Reading a nanobody interface on a GIY-YIG nuclease domain, one mutation at a time

The target is a bacterial GIY-YIG nuclease family protein, shown here as a sequence that may be one domain of it: MEEIDNLFKSSKFLEGNCSGIYFLFDGNELVYIGKGWNCLLRIAEHTRKDSDKKFTSWNYISINDINEYNRIEKELIKKHNPKYNKTHNNQKDTIQ
The binder is a nanobody of 112 residues, and this is the starting design: EVQLVESGGGLVQAGGSLRLSCVASGISISGTAMAWYRQPPGNERDWVATILNKITFYADSVKGRFTVSRDNAKNTLYLQMNSLEPEDTATYYCWDNNNQIWGQGTLVTVSS

Folding the sequences together gives this model.
């Protein structure tokens, strides 16, 4: 959480290329996998107090090709089944 | 000071195998995101594979043929490359995502 707050205060992280895949961890547990054209912004959104996700650390990997990071995000969610990626048994979220 | 040194490149026939090594010093790699990238001659550097803790994933072009792994005791990242094709010819780079540093690269040439 502190690292993410520092990221918000430093605009240089928001200027970089960070499209790809991101990961949220609670201690050593992988709790969420996400994707986007700006992974740092997506991670920052999860730190808002109305977020339903509890996590202590994060990482992201830049992957410029949207087809690649879309494919990888789906594969990793299926393989690891993180607790915040499973809303229901049919884990495909309806478009909101 | 953090350093990454790749080795294991060379000339290999198509269908052959190579194992690349990336020895890290100045940090432990066991808790970091590490990746392999490659730069084919005259082309841009492309992502190949990533390891983060127990999570591994690969570019579609190498999936099923390449395996990324690490040996925490030796502080070394590996890339096992099987069923090599001429299109795998490139300089391969080790990347420490957490520290944002590159190794110097090791050249792999796959001949037909």
């Amino acid at each position: 959480m502190e690292e993410i707050d520092n990221l918000f205060k430093s605009s240089k992280f928001l200027e970089g290329n960070c499209s790809g895949i991101y990961f949220l961890f609670d201690g050593n547990e992988l709790v969420y996998i996400g994707k986007g054209w700006n992974c740092l912004l997506r991670i920052a959104e999860h730190t808002r107090k109305d977020s339903d996700k509890k996590f202590t650390s994060w990482n992201y990997i830049s992957i410029n090709d949207i087809n690649e990071y879309n494919r990888i995000e789906k594969e990793l969610i299926k393989k690891h089944n993180p607790k915040y990626n499973k809303t229901h048994n049919n884990q495909k979220d309806t478009i909101q | 000071e953090v350093q990454l040194v790749e080795s294991g490149g060379g000339l290999v026939q198509a269908g052959g195998s190579l194992r690349l090594s990336c020895v890290a010093s100045g940090i432990s790699i066991s808790g970091t995101a590490m990746a392999w990238y490659r730069q084919p001659p005259g082309n841009e550097r492309d992502w190949v594979a990533t390891i983060l803790n127990k999570i591994t994933f690969y570019a579609d072009s190498v999936k099923g043929r390449f395996t990324v792994s690490r040996d925490n005791a030796k502080n070394t990242l590996y890339l096992q490359m099987n069923s090599l094709e001429p299109e795998d010819t490139a300089t391969y780079y080790c990347w420490d995502n957490n520290n944002q540093i590159w190794g110097q690269g090791t050249l792999v040439t796959v001949s037909s």

Both chains are numbered sequentially from their first residue, so the nanobody numbers do not follow an antibody numbering scheme. Everything below, structures and outcomes alike, is computed; no binding has been measured in the laboratory, and every effect is a model's prediction.

The site on the target combines a greasy patch with a charged rim. Strand residues F23, F25 and I61, with L30 beside them, face the binder together with I72 and L76 from a helix. The same helix supplies R71 and E75, with E68 just before them.

The nanobody covers the greasy patch mainly with CDR2: L52 lies against F23 and F25, I55 against F23, L30 and L76, and F57 against F23, I61, I72 and L76. T50 touches I61, and framework W47 covers I63 and I72. At the rim, framework D60 forms a salt bridge with R71 and K63 forms one with E75. In CDR3, N97 and N98 hydrogen-bond to the target's N59, and N97 also reaches the backbone of Y60.

Each round mutates the template, meaning the best design so far. A variant becomes the new template only if it is predicted to bind better.

Begin with A59P. A59 sits at the end of CDR2, only grazing the target's E68 and R71. Before this mutation goes on the order sheet, does it hurt binding? No, it is predicted to be essentially neutral, and the template stands. P59 grazes the same two residues, while neighboring D60 now lies near the like-charged E68. A small nonpolar residue replaces another where little is touched, which probably explains the small effect.

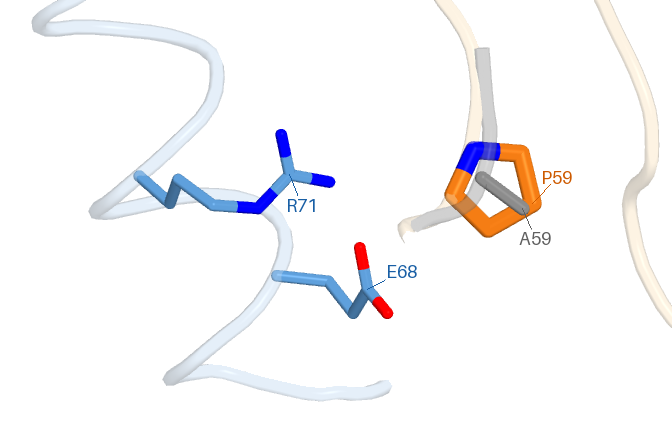
Close-up of A59P, with the old side chain gray, the new one orange and target residues E68 and R71 blue. The close-ups each come from a single predicted structure, whose polar contacts are dashed; only those that persist from model to model count as bonds in the text.

Next door, Y58 hydrogen-bonds to the target's R71 through its own backbone. Where does Y58H land relative to the template? On par, by prediction, so Y58 stays. H58 keeps the same backbone hydrogen bond. The side chain seems to matter little here, since the contact does not depend on it.

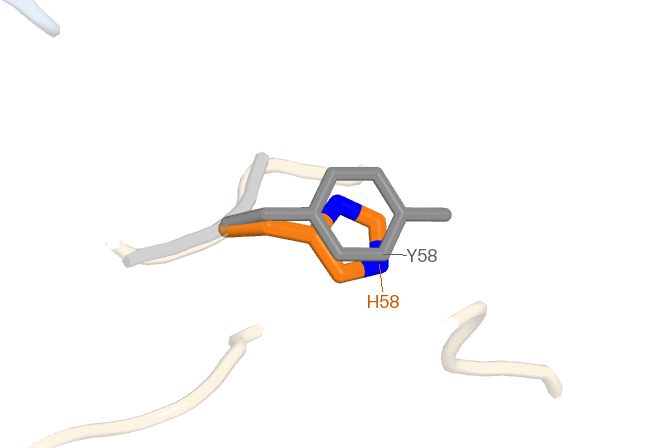
Close-up of Y58H, where no target residue is close enough to be drawn.

Now take three mutations at once: N53Y, T56Y and N97W. N53 lightly touches F25, T56 lightly touches L76 and K79, and N97 holds N59 and the backbone of Y60 while resting on I61. Is this triple variant worth synthesizing if the goal is a stronger predicted interface? No, it is predicted to bind far worse, and none of the three is kept. The model settles on no reliable arrangement, so there are no new contacts to read. Tryptophan cannot replace asparagine's amide hydrogen bonds, a possible factor, but the blame cannot be divided among the three.

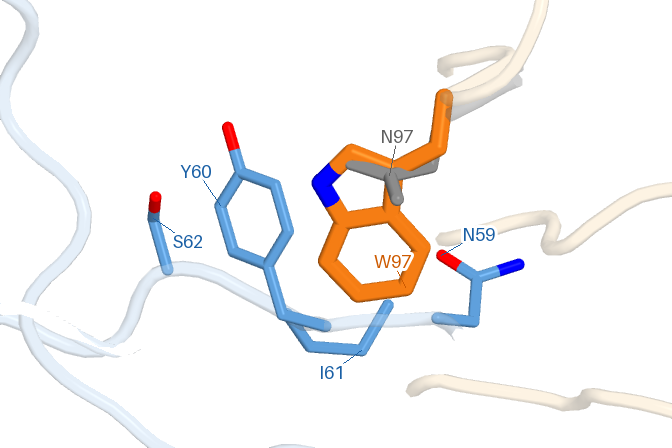
Close-up of N97W laid onto the earlier design's pose, with target residues N59, Y60, I61 and S62.

F57 is buried against F23, I61, I72 and L76, and F57Y adds just one hydroxyl to its ring. Is that a gain or a loss for binding? Seemingly a heavy loss: the variant is predicted to be far worse, and F57 remains. The predicted complex is no longer dependable. The likely reason is that a polar hydroxyl is poorly suited to such greasy surroundings.

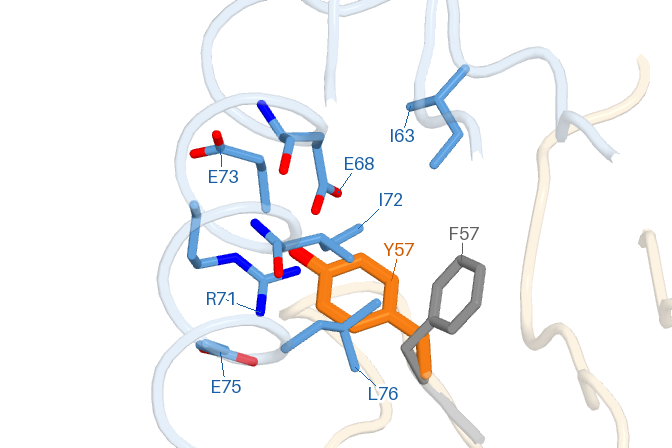
Close-up of F57Y laid onto the earlier design's pose, with target residues I63, E68, R71, I72, E73, E75 and L76.

T50, also in CDR2, rests on the target's I61. True or false: T50L would cost the binder some of its binding? True, and the predicted cost is large, so T50 stays. No trustworthy pose comes back. Leucine is greasy enough for I61, so polarity does not explain the failure; its extra bulk might, though the contacts cannot confirm that.

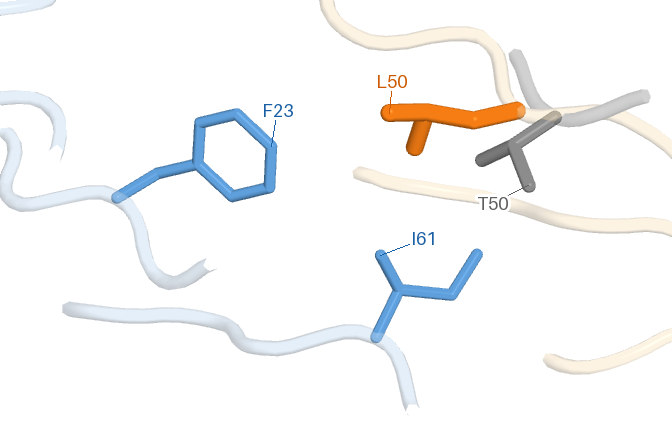
Close-up of T50L, with target residues F23 and I61.

Return to Y58 and its backbone hydrogen bond to R71, this time with Y58N. Does this mutation hurt binding? No, the model sees essentially no change, and the template keeps its tyrosine. N58 makes the same backbone hydrogen bond, again suggesting that the side chain contributes little.

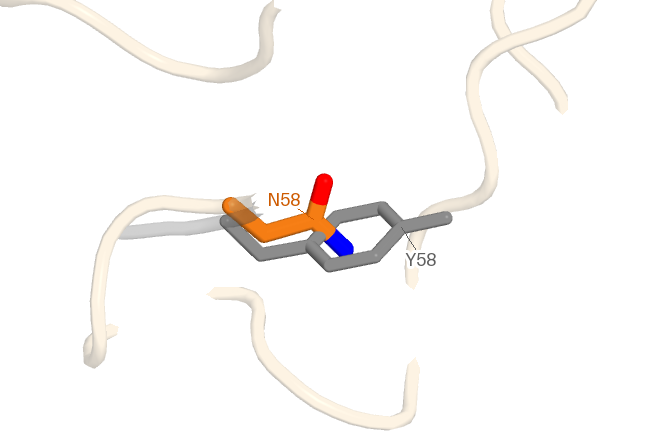
Close-up of Y58N, where no target residue is close enough to be drawn.

N53 is a short polar residue in CDR2 that just reaches F25. Where does N53R alone land relative to the template? Above it: binding is predicted to improve, and R53 is carried forward. The new side chain lies against F25 and hydrogen-bonds to the backbone of the target's G27. Arginine is long and can offer both kinds of contact, which probably accounts for the gain.

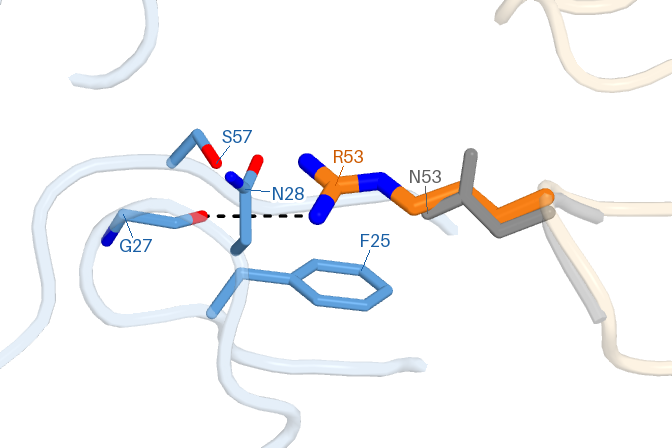
Close-up of N53R, with target residues F25, G27, N28 and S57.

On that template, combine T50G, F57V and N99R. T50 rests on I61, F57 fills the space among F23, I61, I72 and L76, and N99 in CDR3 has no steady contact. Is the variant worth synthesizing? Yes, likely so: it is predicted to be better, and all three mutations join the template. V57 keeps I61, I72 and L76 but gives up F23. Neither G50 nor R99 holds a steady contact, while L52 now reaches I61. N97 trades N59 for S62, and two hydrogen bonds to target backbone disappear, Y37's to S62 and R53's to G27. Valine is smaller but still nonpolar, which fits the patch; which mutation brings the gain remains unknown.

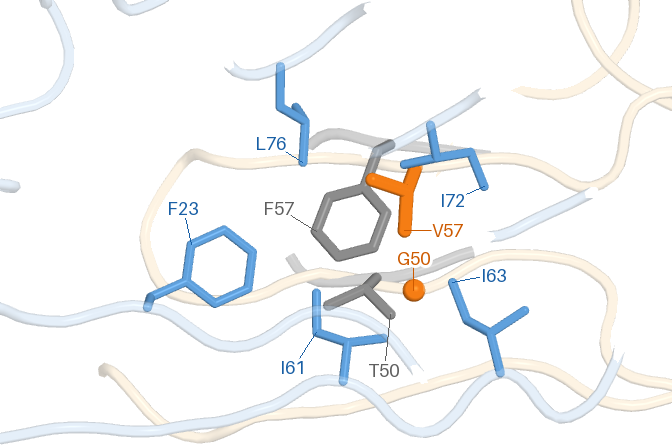
Close-up of F57V and T50G, with target residues F23, I61, I63, I72 and L76.

L52 now touches F23, F25, N59 and I61. Is L52R a gain or a loss for binding? Seemingly a severe loss, so L52 stays. The model no longer gives a believable complex. A positive charge set among mostly greasy residues is the probable problem.

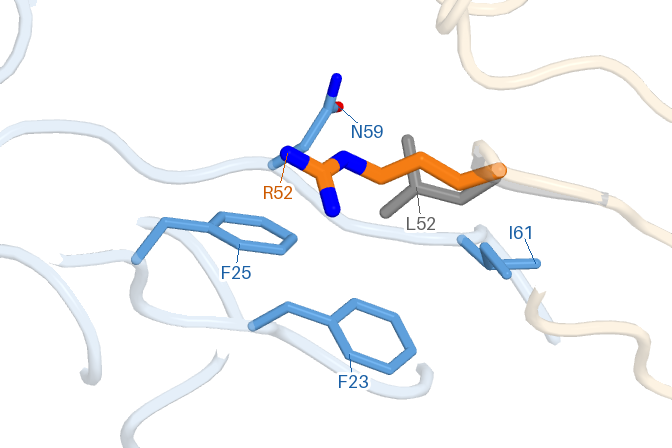
Close-up of L52R laid onto the earlier design's pose, with target residues F23, F25, N59 and I61.

V57 sits against I61, I72 and L76. True or false: V57H would cost the binder some of its binding? True; the model expects a large drop, and V57 is retained. Once more the pose cannot be relied on. Histidine brings polar nitrogens into a nonpolar setting, a likely mismatch that echoes the tyrosine result here.

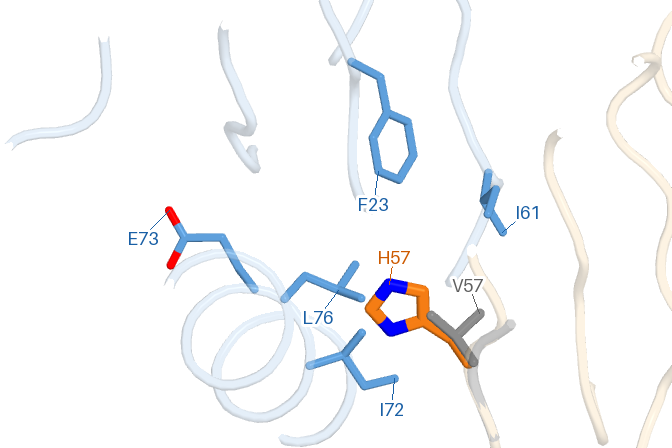
Close-up of V57H laid onto the earlier design's pose, with target residues F23, I61, I72, E73 and L76.

Now L52P, R53I and I55V arrive together. L52 covers F23, F25, N59 and I61; R53 lies on F25; I55 touches F23 and L76. Does the trio hurt binding? Yes, badly, according to the prediction, and the template is unchanged. No firm interface emerges. Proline is smaller than leucine and more rigid in its backbone, so it may disturb the loop, but the three effects cannot be separated.

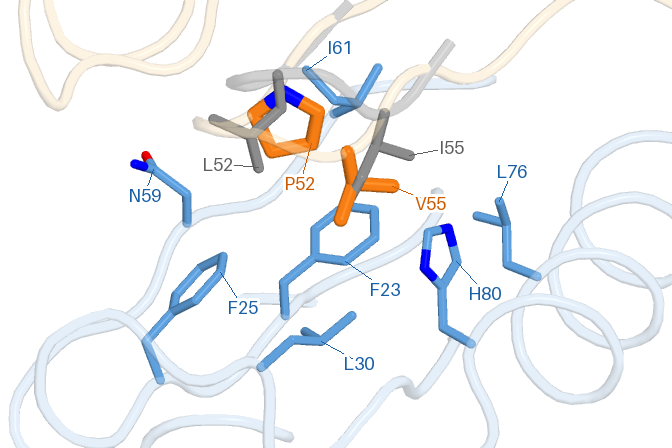
Close-up of L52P and I55V, with target residues F23, F25, L30, N59, I61, L76 and H80.

Another trio follows: G31L, V57A and Y58S. G31 in CDR1 lightly touches N59, V57 covers I61, I72 and L76, and Y58 offers its backbone to R71. Where does this variant land? On par, by prediction, so none of it is adopted. L31 gains a backbone hydrogen bond to the target's M1 and lies against it, as does R53, and I55 reaches L30. A57 keeps only I72, and S58 preserves the backbone hydrogen bond. The new contacts may offset those lost by the smaller alanine.

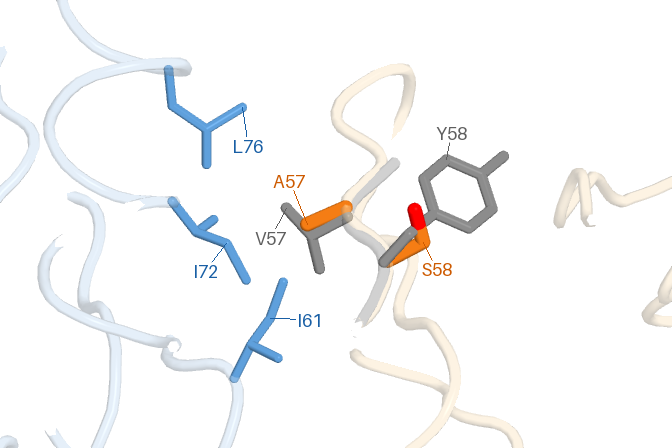
Close-up of V57A and Y58S, with target residues I61, I72 and L76.

N98 in CDR3 hydrogen-bonds to the target's N59. Is N98H worth synthesizing if the goal is a stronger predicted interface? No, the model predicts weaker binding, and N98 stays. H98 loses that hydrogen bond and only brushes E3. The lost polar contact is a plausible reason.

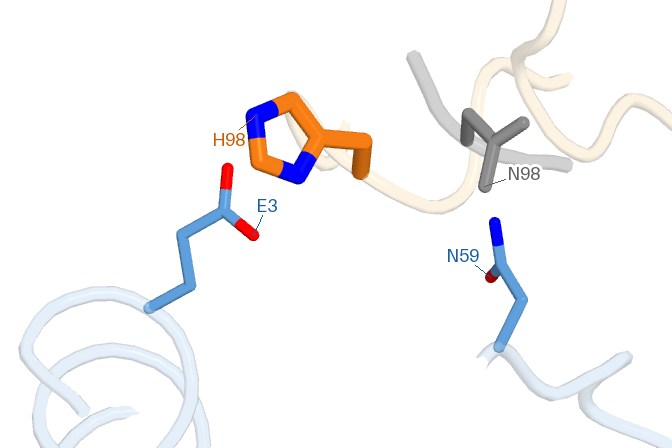
Close-up of N98H, with target residues E3 and N59.

Beside it, N97 hydrogen-bonds to the backbone of Y60 and to S62. Is N97Q a gain or a loss? Seemingly a gain, by prediction, and Q97 enters the template. Its side chain hydrogen-bonds to the backbones of Y60 and S62 and rests on Y60, while its own backbone hydrogen-bonds to K12. W95 also comes to rest on S62, although N98 loses N59. Glutamine keeps the amide on a longer side chain, which probably helps it reach both strand residues.

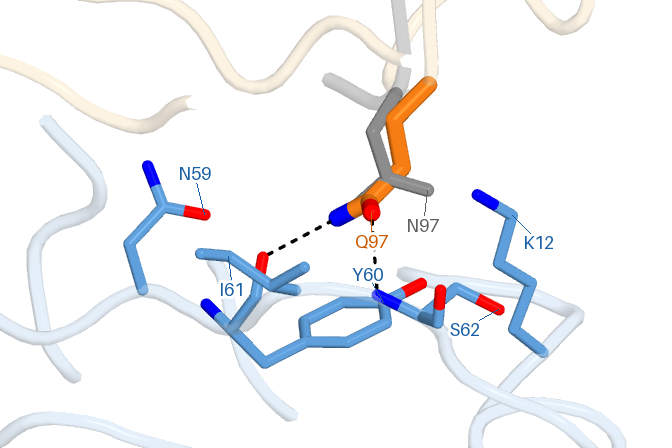
Close-up of N97Q, with target residues K12, N59, Y60, I61 and S62.

Next come I51W, R53V and Y58I together. I51 slightly touches I61, R53 lies on M1 and F25, and Y58 has its backbone bond to R71. True or false: the set would cost the binder some of its binding? True, binding is predicted to be worse, and the template stands. W51 and V53 have no steady contact, while I58 keeps the backbone bond. Valine is shorter than arginine, so the loss of reach at 53 may contribute, but the mutations are not isolated.

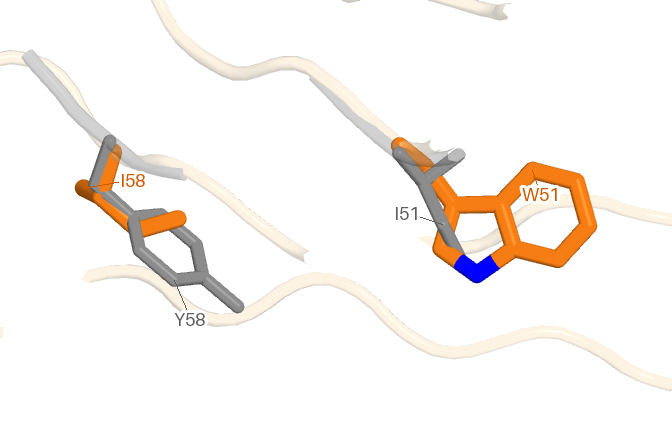
Close-up of Y58I and I51W, where no target residue is close enough to be drawn.

V57 still covers I61, I72 and L76. Before V57G is ordered, does it hurt binding? Yes, severely, in the model's view, and V57 remains. The predicted pose is too uncertain to read contacts from. Glycine has no side chain to cover the greasy patch, the probable cause.

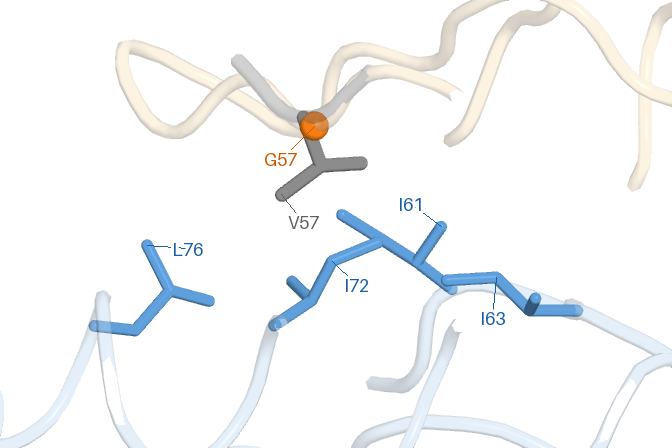
Close-up of V57G laid onto the earlier design's pose, with target residues I61, I63, I72 and L76.

Y58 comes up again, still bonded to R71 through its backbone. Where does Y58L land? Level with the template, by prediction, so the tyrosine stays. L58 retains the backbone bond, and even a greasy side chain seems to change little.

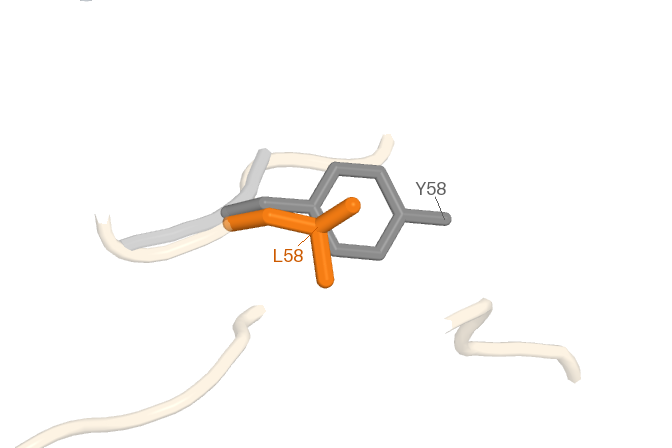
Close-up of Y58L, where no target residue is close enough to be drawn.

Consider S28D, R53N and Q97N together. S28 in CDR1 has no steady contact, R53 lies on M1 and F25, and Q97 holds K12, Y60 and S62. Is the set worth synthesizing? No, it is predicted to bind far worse, and the template is kept. N53 only grazes M1, and N97 keeps Y60 but loses K12 and S62. D28 touches nothing steadily, and D60 loses its salt bridge with R71. Y37, R45 and W47 gain hydrogen bonds, evidently not enough. Shorter side chains at 53 and 97 may explain part of the drop, but the shares are unknown.

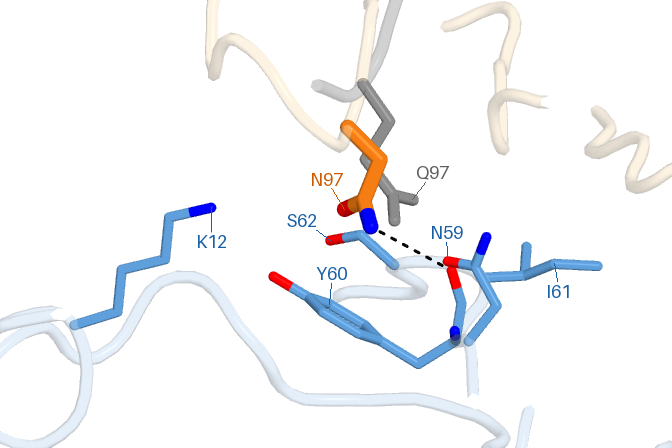
Close-up of Q97N, with target residues K12, N59, Y60, I61 and S62.

The best design is therefore the template carrying N53R, T50G, F57V, N99R and N97Q, predicted to be far better than the start: EVQLVESGGGLVQAGGSLRLSCVASGISISGTAMAWYRQPPGNERDWVAGILRKITVYADSVKGRFTVSRDNAKNTLYLQMNSLEPEDTATYYCWDQNRQIWGQGTLVTVSS

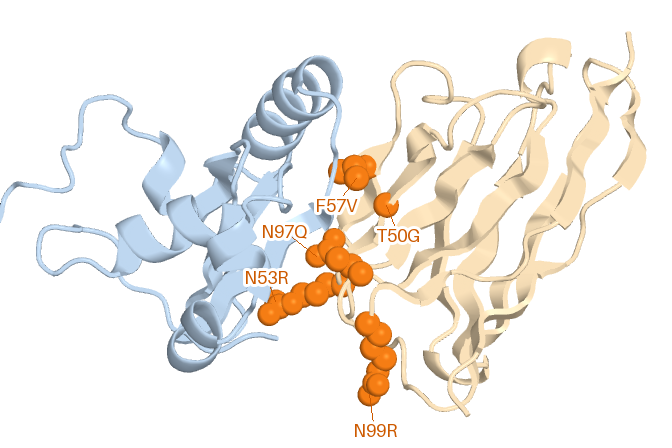
The whole final complex, with the target pale blue, the binder pale orange and the side chains that differ from the start shown as orange spheres.

What does this target want from a binder? The predictions favor a greasy CDR2 center. Position 57 needs a nonpolar side chain: phenylalanine and valine both serve in templates, and alanine holds level in company, whereas tyrosine, histidine and glycine fail. Position 52 favors leucine; arginine fails alone, and proline fails in company. I55 touches F23 and L76 and is best left alone, though valine was tried only alongside other changes.

Around that center, reach and polarity matter. Arginine at 53 gains alone, and every set that replaces it does worse, though never in isolation. At 97, glutamine's longer amide improves on asparagine. Keep N98 too, since histidine is predicted to be worse, even though its bond to N59 is absent from the final design. D60 and K63 pair with R71 and E75; neither was mutated, so their value is inferred from contacts alone.

Position 58 is forgiving, because its backbone does the work: histidine, asparagine and leucine are each neutral. Avoid leucine at 50; glycine is accepted there, but its own contribution is unproven. Above all, avoid putting charge or extra polarity into the greasy center.